# Substitutions in a minibinder against a bacterial antibiotic biosynthesis monooxygenase

The target is a bacterial antibiotic biosynthesis monooxygenase.

Target sequence: MQALVVEFLIHAPHVSAFEAAIIDNARASREREPGCRQFDVCRDPAAPRRFFLYELYDDEPAVQAHLQSAHFLQMNALTAGWVEKKTVWRYVRVAPG

Starting binder: MDEERRREAARKYLAAVLSSFVEHGLLDVSEEEFDEALDEMADLAEEADEDLVSAEGLMRALRDPDSPKAQKVFEIAREVVRKRLLQ

The predicted pose of the binder on its target:
């Protein structure tokens, strides 16, 4: 399985709006993408402007479907100006297999 | 703001769509190549629908990701990216 790990740092005035948007994206991903197995949205309790996402996909085609989906592209377009920094890592989840 | 400023505001939304591909490693291009891809995307959007040439029109279109206009913007972005990945 392919894991996408994403960290966002959000400009302070936009944290609440961003949280709502990323939750909507997570919901759409889990409901509309058969290859999306998990989509966790986490906040850093010590740094409320920081979000951590753990996203799990069946394979590379499933990752591609997510990254090209309408709900993902819309979320990025709407939130781009609110994001101070975005970092993306890719992993293979080796366990649980 | 003048016409040039309106076009720049519109490009902001198109750039946000296109930049997600760069951020996730689906498009690996120089800054100059990104600007060229963005120009192509803007030209195709303008050709497809007059509402897609302004920030206001793009914002309305993108409000519903399933709308025909939003789908057209996303199709154009995918095609512009796909052309640069076929190497």
């Amino acid at each position: 399985m392919q894991a996408l790990v994403v960290e966002f740092l959000i400009h302070a005035p936009h944290v609440s709006a961003f949280e709502a948007a990323i939750i909507d994206n997570a919901r759409a991903s889990r409901e509309r993408e058969p290859g999306c197995r998990q989509f966790d949205v986490c906040r850093d309790p010590a740094a409320p402007r920081r979000f951590f996402l753990y996203e799990l996909y069946d394979d590379e085609p499933a990752v591609q479907a997510h990254l090209q989906s309408a709900h993902f592209l819309q979320m990025n377009a709407l939130t781009a100006g609110w994001v101070e920094k975005k970092t993306v890592w890719r992993y293979v989840r080796v366990a649980p297999g | 703001m003048d016409e040039e400023r309106r076009r720049e505001a519109a490009r902001k939304y198109l750039a946000a769509v296109l930049s997600s591909f760069v951020e996730h490693g689906l498009l690996d291009v120089s800054e100059e190549e990104f600007d060229e891809a963005l120009d192509e995307m803007a030209d195709l959007a303008e050709e497809a629908d007059e509402d897609l040439v302004s920030a206001e029109g793009l914002m309305r279109a993108l409000r519903d990701p399933d709308s025909p206009k939003a789908q057209k913007v996303f199709e154009i972005a995918r095609e512009v990216v796909r052309k640069r990945l076929l190497q």

All structures and binding effects described here are computed predictions, not experimental measurements.

## Trial 1: H24M

Problem: Binder H24, in helix 1, lies against target L67, F72, K86 and V88 and hydrogen-bonds to K86. Would you estimate that H24M strengthens, weakens or preserves binding?

Solution: It weakens binding greatly, by this prediction, and the starting design remains the running best. No reliable binding pose emerges. Methionine is hydrophobic but probably cannot replace histidine's ring and hydrogen bond.

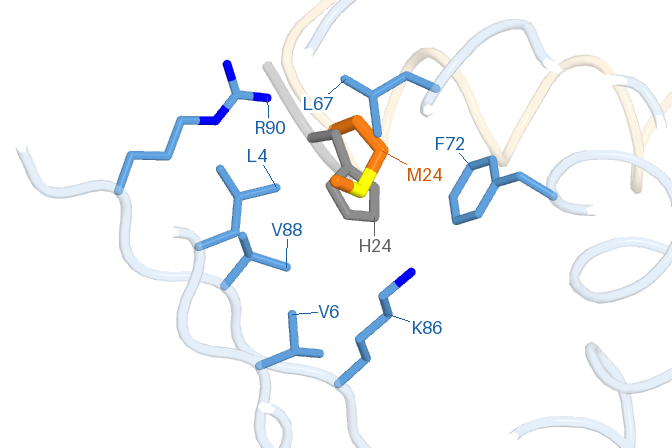
H24M, with the old side chain gray, the new one orange, and target residues including L67, F72, K86 and V88 blue. Dashes in these pictures mark polar contacts in a single prediction; the discussion ignores those that don't recur across predictions.

## Trial 2: V17I

Problem: Binder V17, in helix 1, only grazes target L73 and A77. Would the binder bind better or worse after V17I?

Solution: Far better, as modelled, and V17I is carried forward. I17 packs against both residues, suggesting that its extra carbon fills a gap beside this nonpolar stretch of target helix.

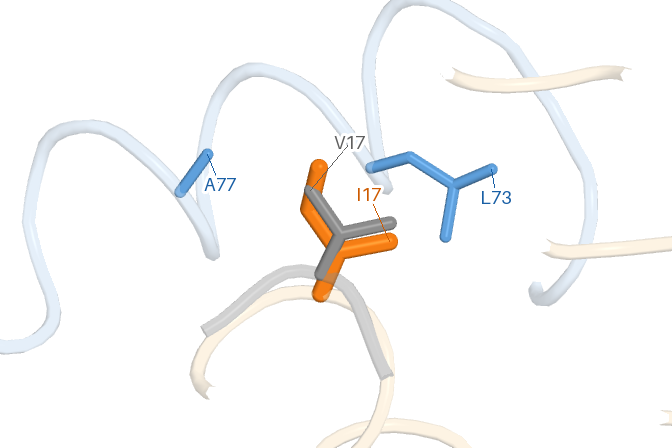
V17I beside target L73 and A77.

## Trial 3: A16W

Problem: Binder A16, in helix 1, rests on target A77. How does A16W change affinity?

Solution: It lowers predicted affinity sharply, so alanine stays. W16 reaches target A80 and G81 and forms a backbone hydrogen bond to N76, but binder I17 loses target L73. The bulky ring may push helix 1 out of its close fit.

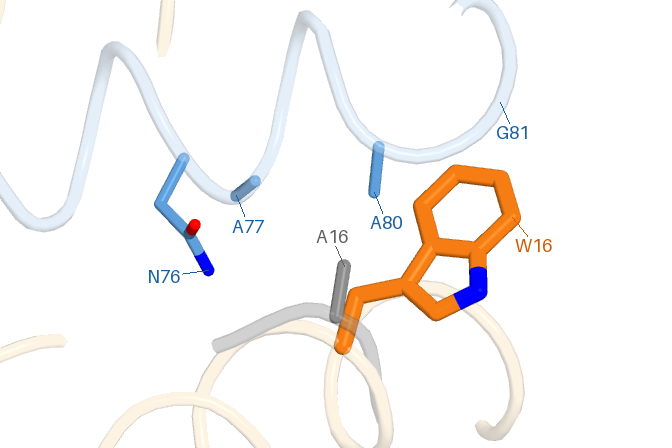
A16W with target N76, A77, A80 and G81.

## Trial 4: F21M

Problem: Binder F21, in helix 1, contacts target Q68 and L73. Would the F21M variant bind less well than the running best?

Solution: No, it is predicted to bind about as well, and F21 stays. M21 keeps only target L73. Binder H24 gains target V6, while binder L26 trades target Q64 and L67 for V88. Either hydrophobic side chain seems able to cover L73.

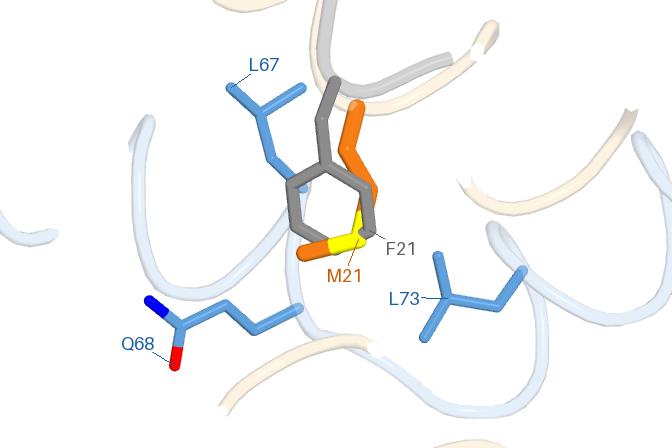
F21M near target L67, Q68 and L73.

## Trial 5: L62I

Problem: Binder L62, in helix 3, makes a backbone hydrogen bond to target Q74. Which tag fits L62I: better, worse or tie?

Solution: Better, by prediction, and L62I joins V17I in the running best. I62 keeps the bond and adds packing against target A77 and L78. Binder Y13 and A16 also gain target A80, and binder M59 gains target A77. Branching nearer the backbone may seat the side chain more snugly on this nonpolar patch.

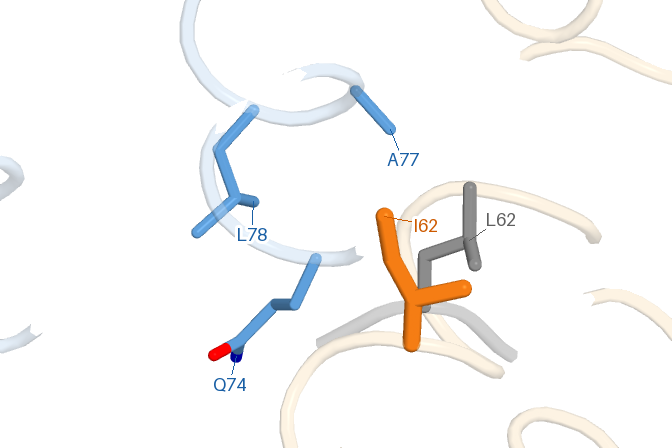
L62I with target Q74, A77 and L78.

## Trial 6: K12V/I17F/F21Y/F74L

Problem: In binder helix 1, K12 skims target A80, I17 contacts target L73 and A77, and F21 also meets L73. Binder F74, in helix 4, covers target A70, L73 and Q74. Does K12V/I17F/F21Y/F74L weaken or strengthen binding?

Solution: It greatly weakens predicted binding, and nothing is kept. The binder cannot be placed with confidence. Reshaping several side chains around target L73 may spoil the fit, but this trial cannot single out a cause.

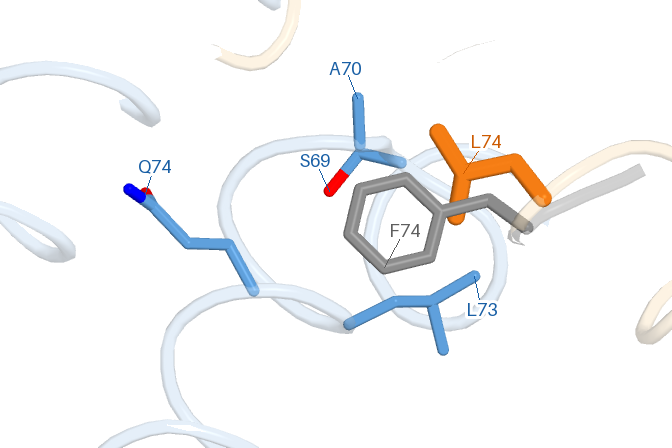
F74L, overlaid on the earlier design's pose, near target S69, A70, L73 and Q74.

## Trial 7: S20T

Problem: Binder S20, in helix 1, touches target F72 and hydrogen-bonds to N76. What is your best estimate: does S20T strengthen, weaken or preserve binding?

Solution: It weakens binding substantially, by the computed estimate, so serine stays. T20 keeps both interactions and adds packing on target N76, but binder Y13 and A16 lose target A80, and binder M59 loses target A77. The added methyl may act as a wedge.

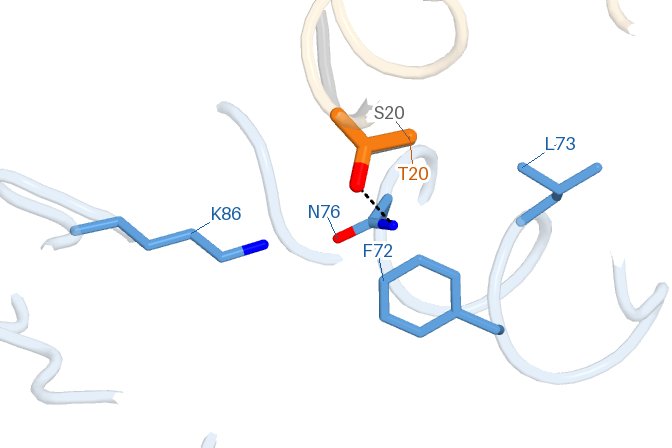
S20T among target F72, L73, N76 and K86.

## Trial 8: H24M

Problem: With V17I/L62I in place, binder H24 still contacts target L67, F72, K86 and V88 and hydrogen-bonds to K86. Would binding now be better or worse after H24M?

Solution: Much worse, according to the prediction, and H24 stays. Again there is no dependable pose, so improved packing elsewhere apparently cannot compensate for losing histidine.

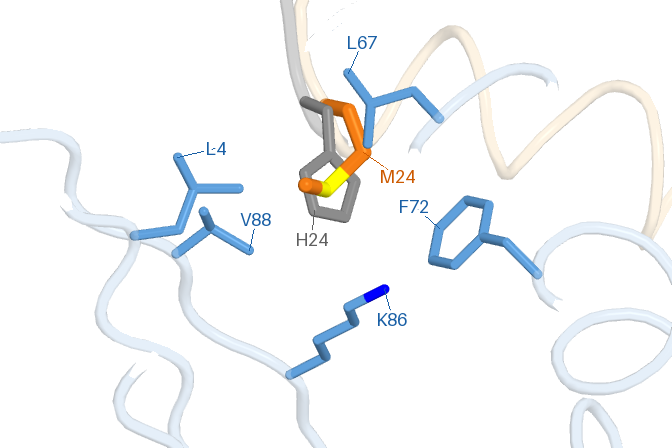
H24M among target L4, L67, F72, K86 and V88.

## Trial 9: H24L

Problem: Binder H24 has hydrophobic neighbors in target L67, F72 and V88, alongside its polar partner K86. How does H24L change affinity?

Solution: Computed affinity drops steeply, and leucine is rejected. The complex has no confident arrangement. Leucine suits greasy surroundings in general, but this site seems to need a flat ring, a hydrogen bond, or both.

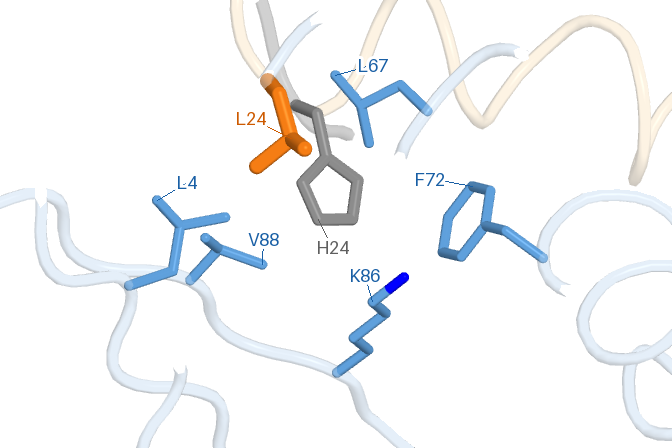
H24L with target L4, L67, F72, K86 and V88.

## Trial 10: I17V

Problem: Binder I17 sits against target L73 and A77. Would the I17V reversion bind less well than the running best?

Solution: Yes, far less well in the prediction, so I17 stays. V17 merely brushes target L73 and N76. Binder A16 gains a backbone hydrogen bond to target N76, but binder Y13 and A16 leave target A80, and binder H24 loses its packing on target K86. As in trial 2, isoleucine's extra reach appears to help seat helix 1.

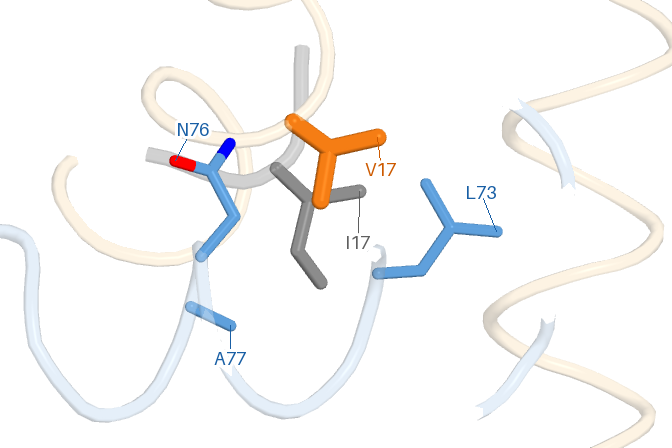
I17V beside target L73, N76 and A77.

## Trial 11: Y13R

Problem: Binder Y13, in helix 1, leans on target A80. Would you tag Y13R as better, worse or tie?

Solution: Worse, by a wide predicted margin, and Y13 stays. The variant has no trustworthy pose. A positive charge may be poorly tolerated beside the target's small, nonpolar A80.

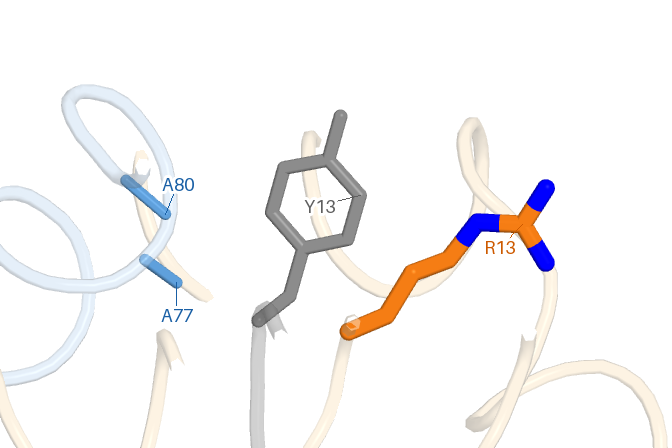
Y13R, overlaid on the earlier design's pose, near target A77 and A80.

## Trial 12: F74D

Problem: The ring of binder F74 spans target A70, L73 and Q74. Does F74D weaken or strengthen binding?

Solution: It severely weakens modelled binding and is discarded. No convincing complex emerges. Aspartate probably leaves this largely nonpolar surface poorly covered while adding a charge that is costly to bury.

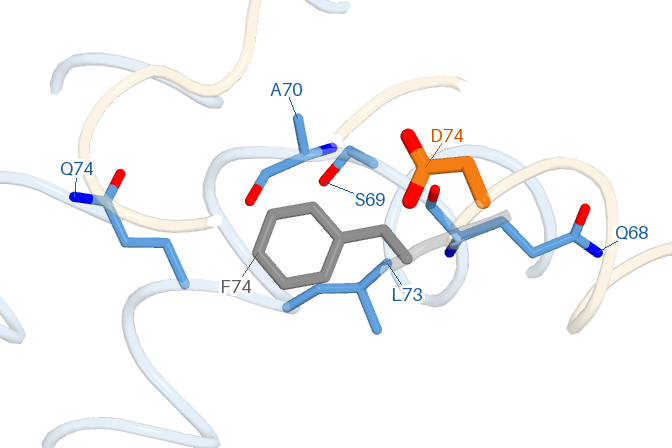
F74D with target residues including A70, L73 and Q74.

## Trial 13: P65G

Problem: Binder P65, in the loop between helices 3 and 4, contacts target A70 and Q74. Do you expect P65G to strengthen, weaken or preserve binding?

Solution: It weakens binding markedly, by this prediction, so proline stays. G65 hardly reaches target Q74. Binder A16 gains a backbone hydrogen bond to target N76, but binder Y13 and A16 lose target A80, and binder I17 loses target L73. Proline likely supplies both packing surface and loop rigidity.

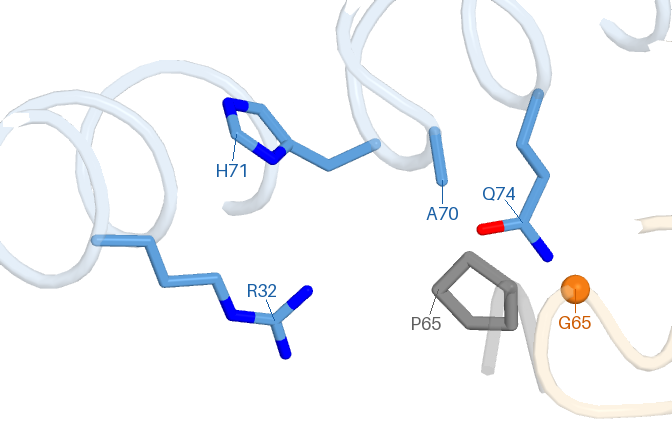
P65G near target R32, A70, H71 and Q74.

## Trial 14: H24N

Problem: Binder H24 combines a hydrogen bond to target K86 with packing there and on L67, F72 and V88. Would the binder bind better or worse after H24N?

Solution: Far worse, as computed, and the running best stands. The binder's placement becomes uncertain. Asparagine can form hydrogen bonds, so polarity alone seems insufficient without histidine's size and shape.

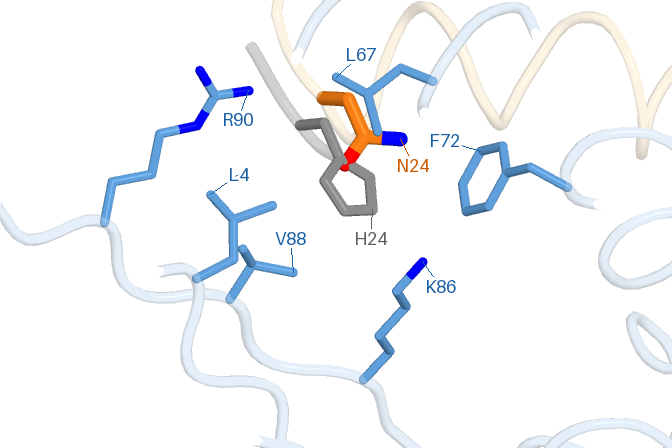
H24N among target residues including L67, F72, K86 and V88.

## Trial 15: E23D/I62L/F74N/L86R

Problem: Binder E23, in helix 1, forms a salt bridge with target K86. Binder I62 contacts target Q74, A77 and L78, and binder F74 covers target A70, L73 and Q74. Binder L86, in helix 4, has no consistent contact. How does E23D/I62L/F74N/L86R change affinity?

Solution: Predicted affinity falls a long way, and the set is dropped. No reliable pose is found. Undoing L62I and losing the F74 ring are plausible causes, though neither is isolated here.

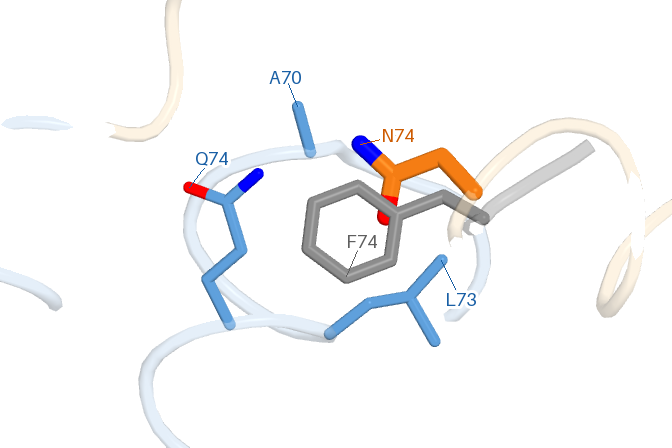
F74N beside target A70, L73 and Q74.

## Trial 16: K12E/A16R/M59F/R78T

Problem: Binder K12 grazes target A80, on which binder A16 rests. Binder M59, in helix 3, meets target A77 and L78. Binder R78, in helix 4, lies against target Q68 and hydrogen-bonds to its backbone. Would K12E/A16R/M59F/R78T bind less well than the running best?

Solution: Yes, it is expected to bind much less well, and none is kept. The bound arrangement is unresolved. Crowding at binder position 16 or loss of the R78 bond could contribute, but their effects cannot be separated from the rest.

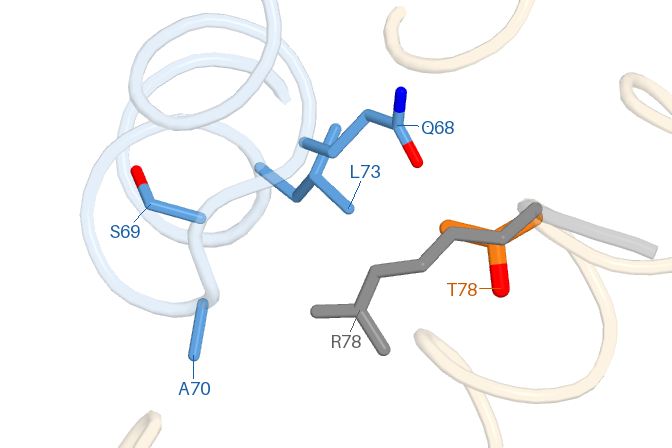
R78T, overlaid on the earlier design's pose, near target Q68, S69, A70 and L73.

## Trial 17: F74L

Problem: Binder F74 presses against target A70, L73 and Q74. Is F74L alone better, worse or a tie?

Solution: Much worse, as predicted, so F74 stays. No confident binding mode appears. Since both leucine and aspartate fare badly, the broad aromatic ring probably matters beyond simple hydrophobicity. This substitution could by itself account for trial 6.

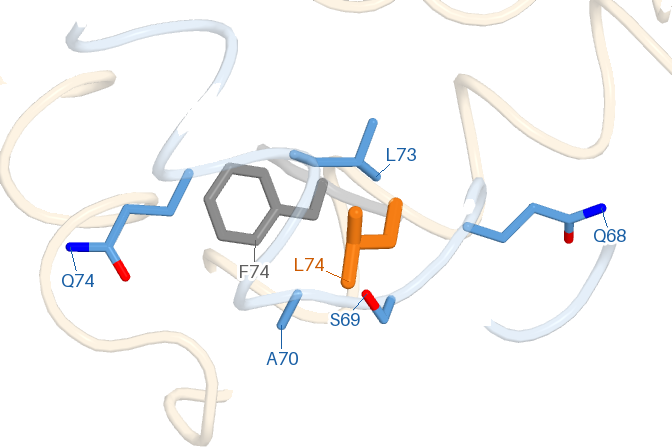
F74L with target Q68, S69, A70, L73 and Q74.

## Trial 18: H24V

Problem: Binder H24 bridges the target's helical L67 and F72 and its strand residues K86 and V88. Does H24V weaken or strengthen binding?

Solution: It weakens computed binding greatly, and histidine stays. V24 keeps only target L67 and adds a backbone hydrogen bond to R90. Binder A16 gains one to target N76, but binder Y13 and A16 lose target A80, and binder M59 loses target A77. Like the other replacements, valine apparently cannot reproduce histidine's combination of shape and polarity.

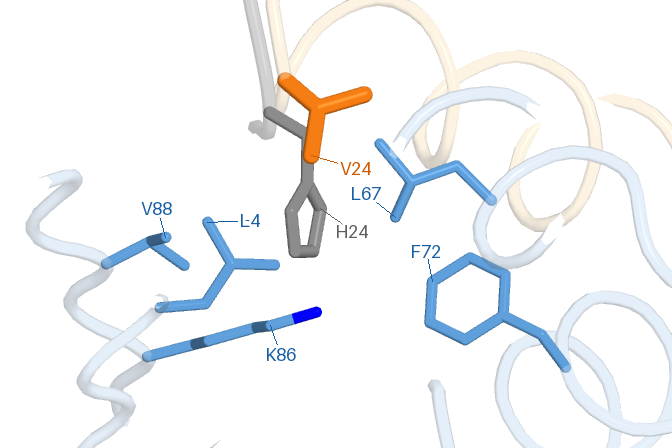
H24V among target L4, L67, F72, K86 and V88.

## Trial 19: K12L/Y13M/E23D/D66Y

Problem: Binder K12 skims target A80, and binder Y13 packs against it. Binder E23 and loop residue D66 form salt bridges with target K86 and R32, respectively. Would you estimate that K12L/Y13M/E23D/D66Y strengthens, weakens or preserves binding?

Solution: It strengthens binding greatly, by this prediction, and becomes the running best. Binder Y66 trades the salt bridge for packing on target R32 and A70 and a hydrogen bond to H71, which binder P65 now also touches. Binder D23 keeps the bridge to target K86 and adds packing there. Binder L12 and M13 only brush target A80, with M13 also grazing A77. Binder S20 loses its hydrogen bond to target N76, and binder M59 and I62 lose target A77. Broader loop contact and a closer fit at target K86 may outweigh these losses, but no single substitution can be credited.

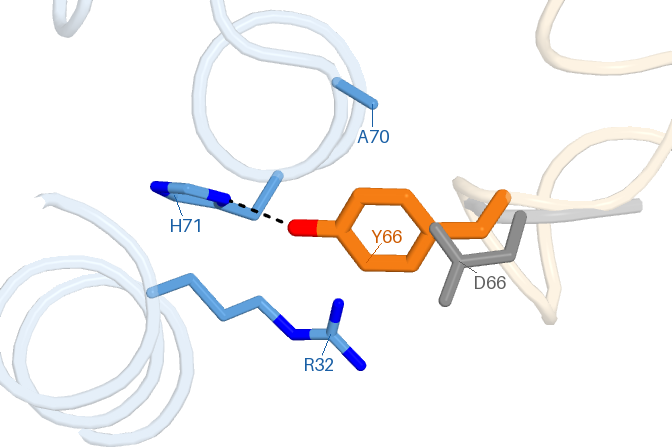
D66Y with target R32, A70 and H71.

## The resulting design

The best design overall carries K12L/Y13M/V17I/E23D/L62I/D66Y. It is predicted to bind far better than the start, with a confidently modelled interface.

Final sequence: MDEERRREAARLMLAAILSSFVDHGLLDVSEEEFDEALDEMADLAEEADEDLVSAEGLMRAIRDPYSPKAQKVFEIAREVVRKRLLQ

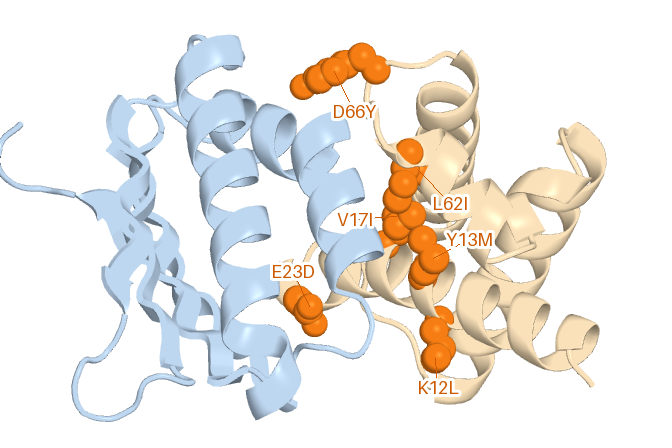
The final complex, with the target pale blue, the binder pale orange, and side chains that differ from the start as orange spheres.

## What this target wants from a binder

The predictions favor close, mostly hydrophobic packing along the target helix from A70 to L78, with binder H24 reaching across to the strand bearing target K86 and V88. Position 24 favors histidine's hydrogen-bonding ring, and binder position 74 favors phenylalanine. Every replacement tried at either is predicted to be very costly.

Around these anchors, the modelled binder does best with isoleucine at 17 and 62, small side chains at 16 and 20, and proline at 65, while 21 accepts phenylalanine or methionine. The best design also retains an acid at 23 facing target K86 and arginine at 78 facing the backbone of target Q68. Tyrosine at binder position 66 is supported only in combination with K12L/Y13M/E23D.

The predictions argue against adding bulk at binder positions 16 or 20, trimming 17 or 65, and placing arginine at 13 or aspartate at 74. They favor new contacts that leave the surrounding interface well seated.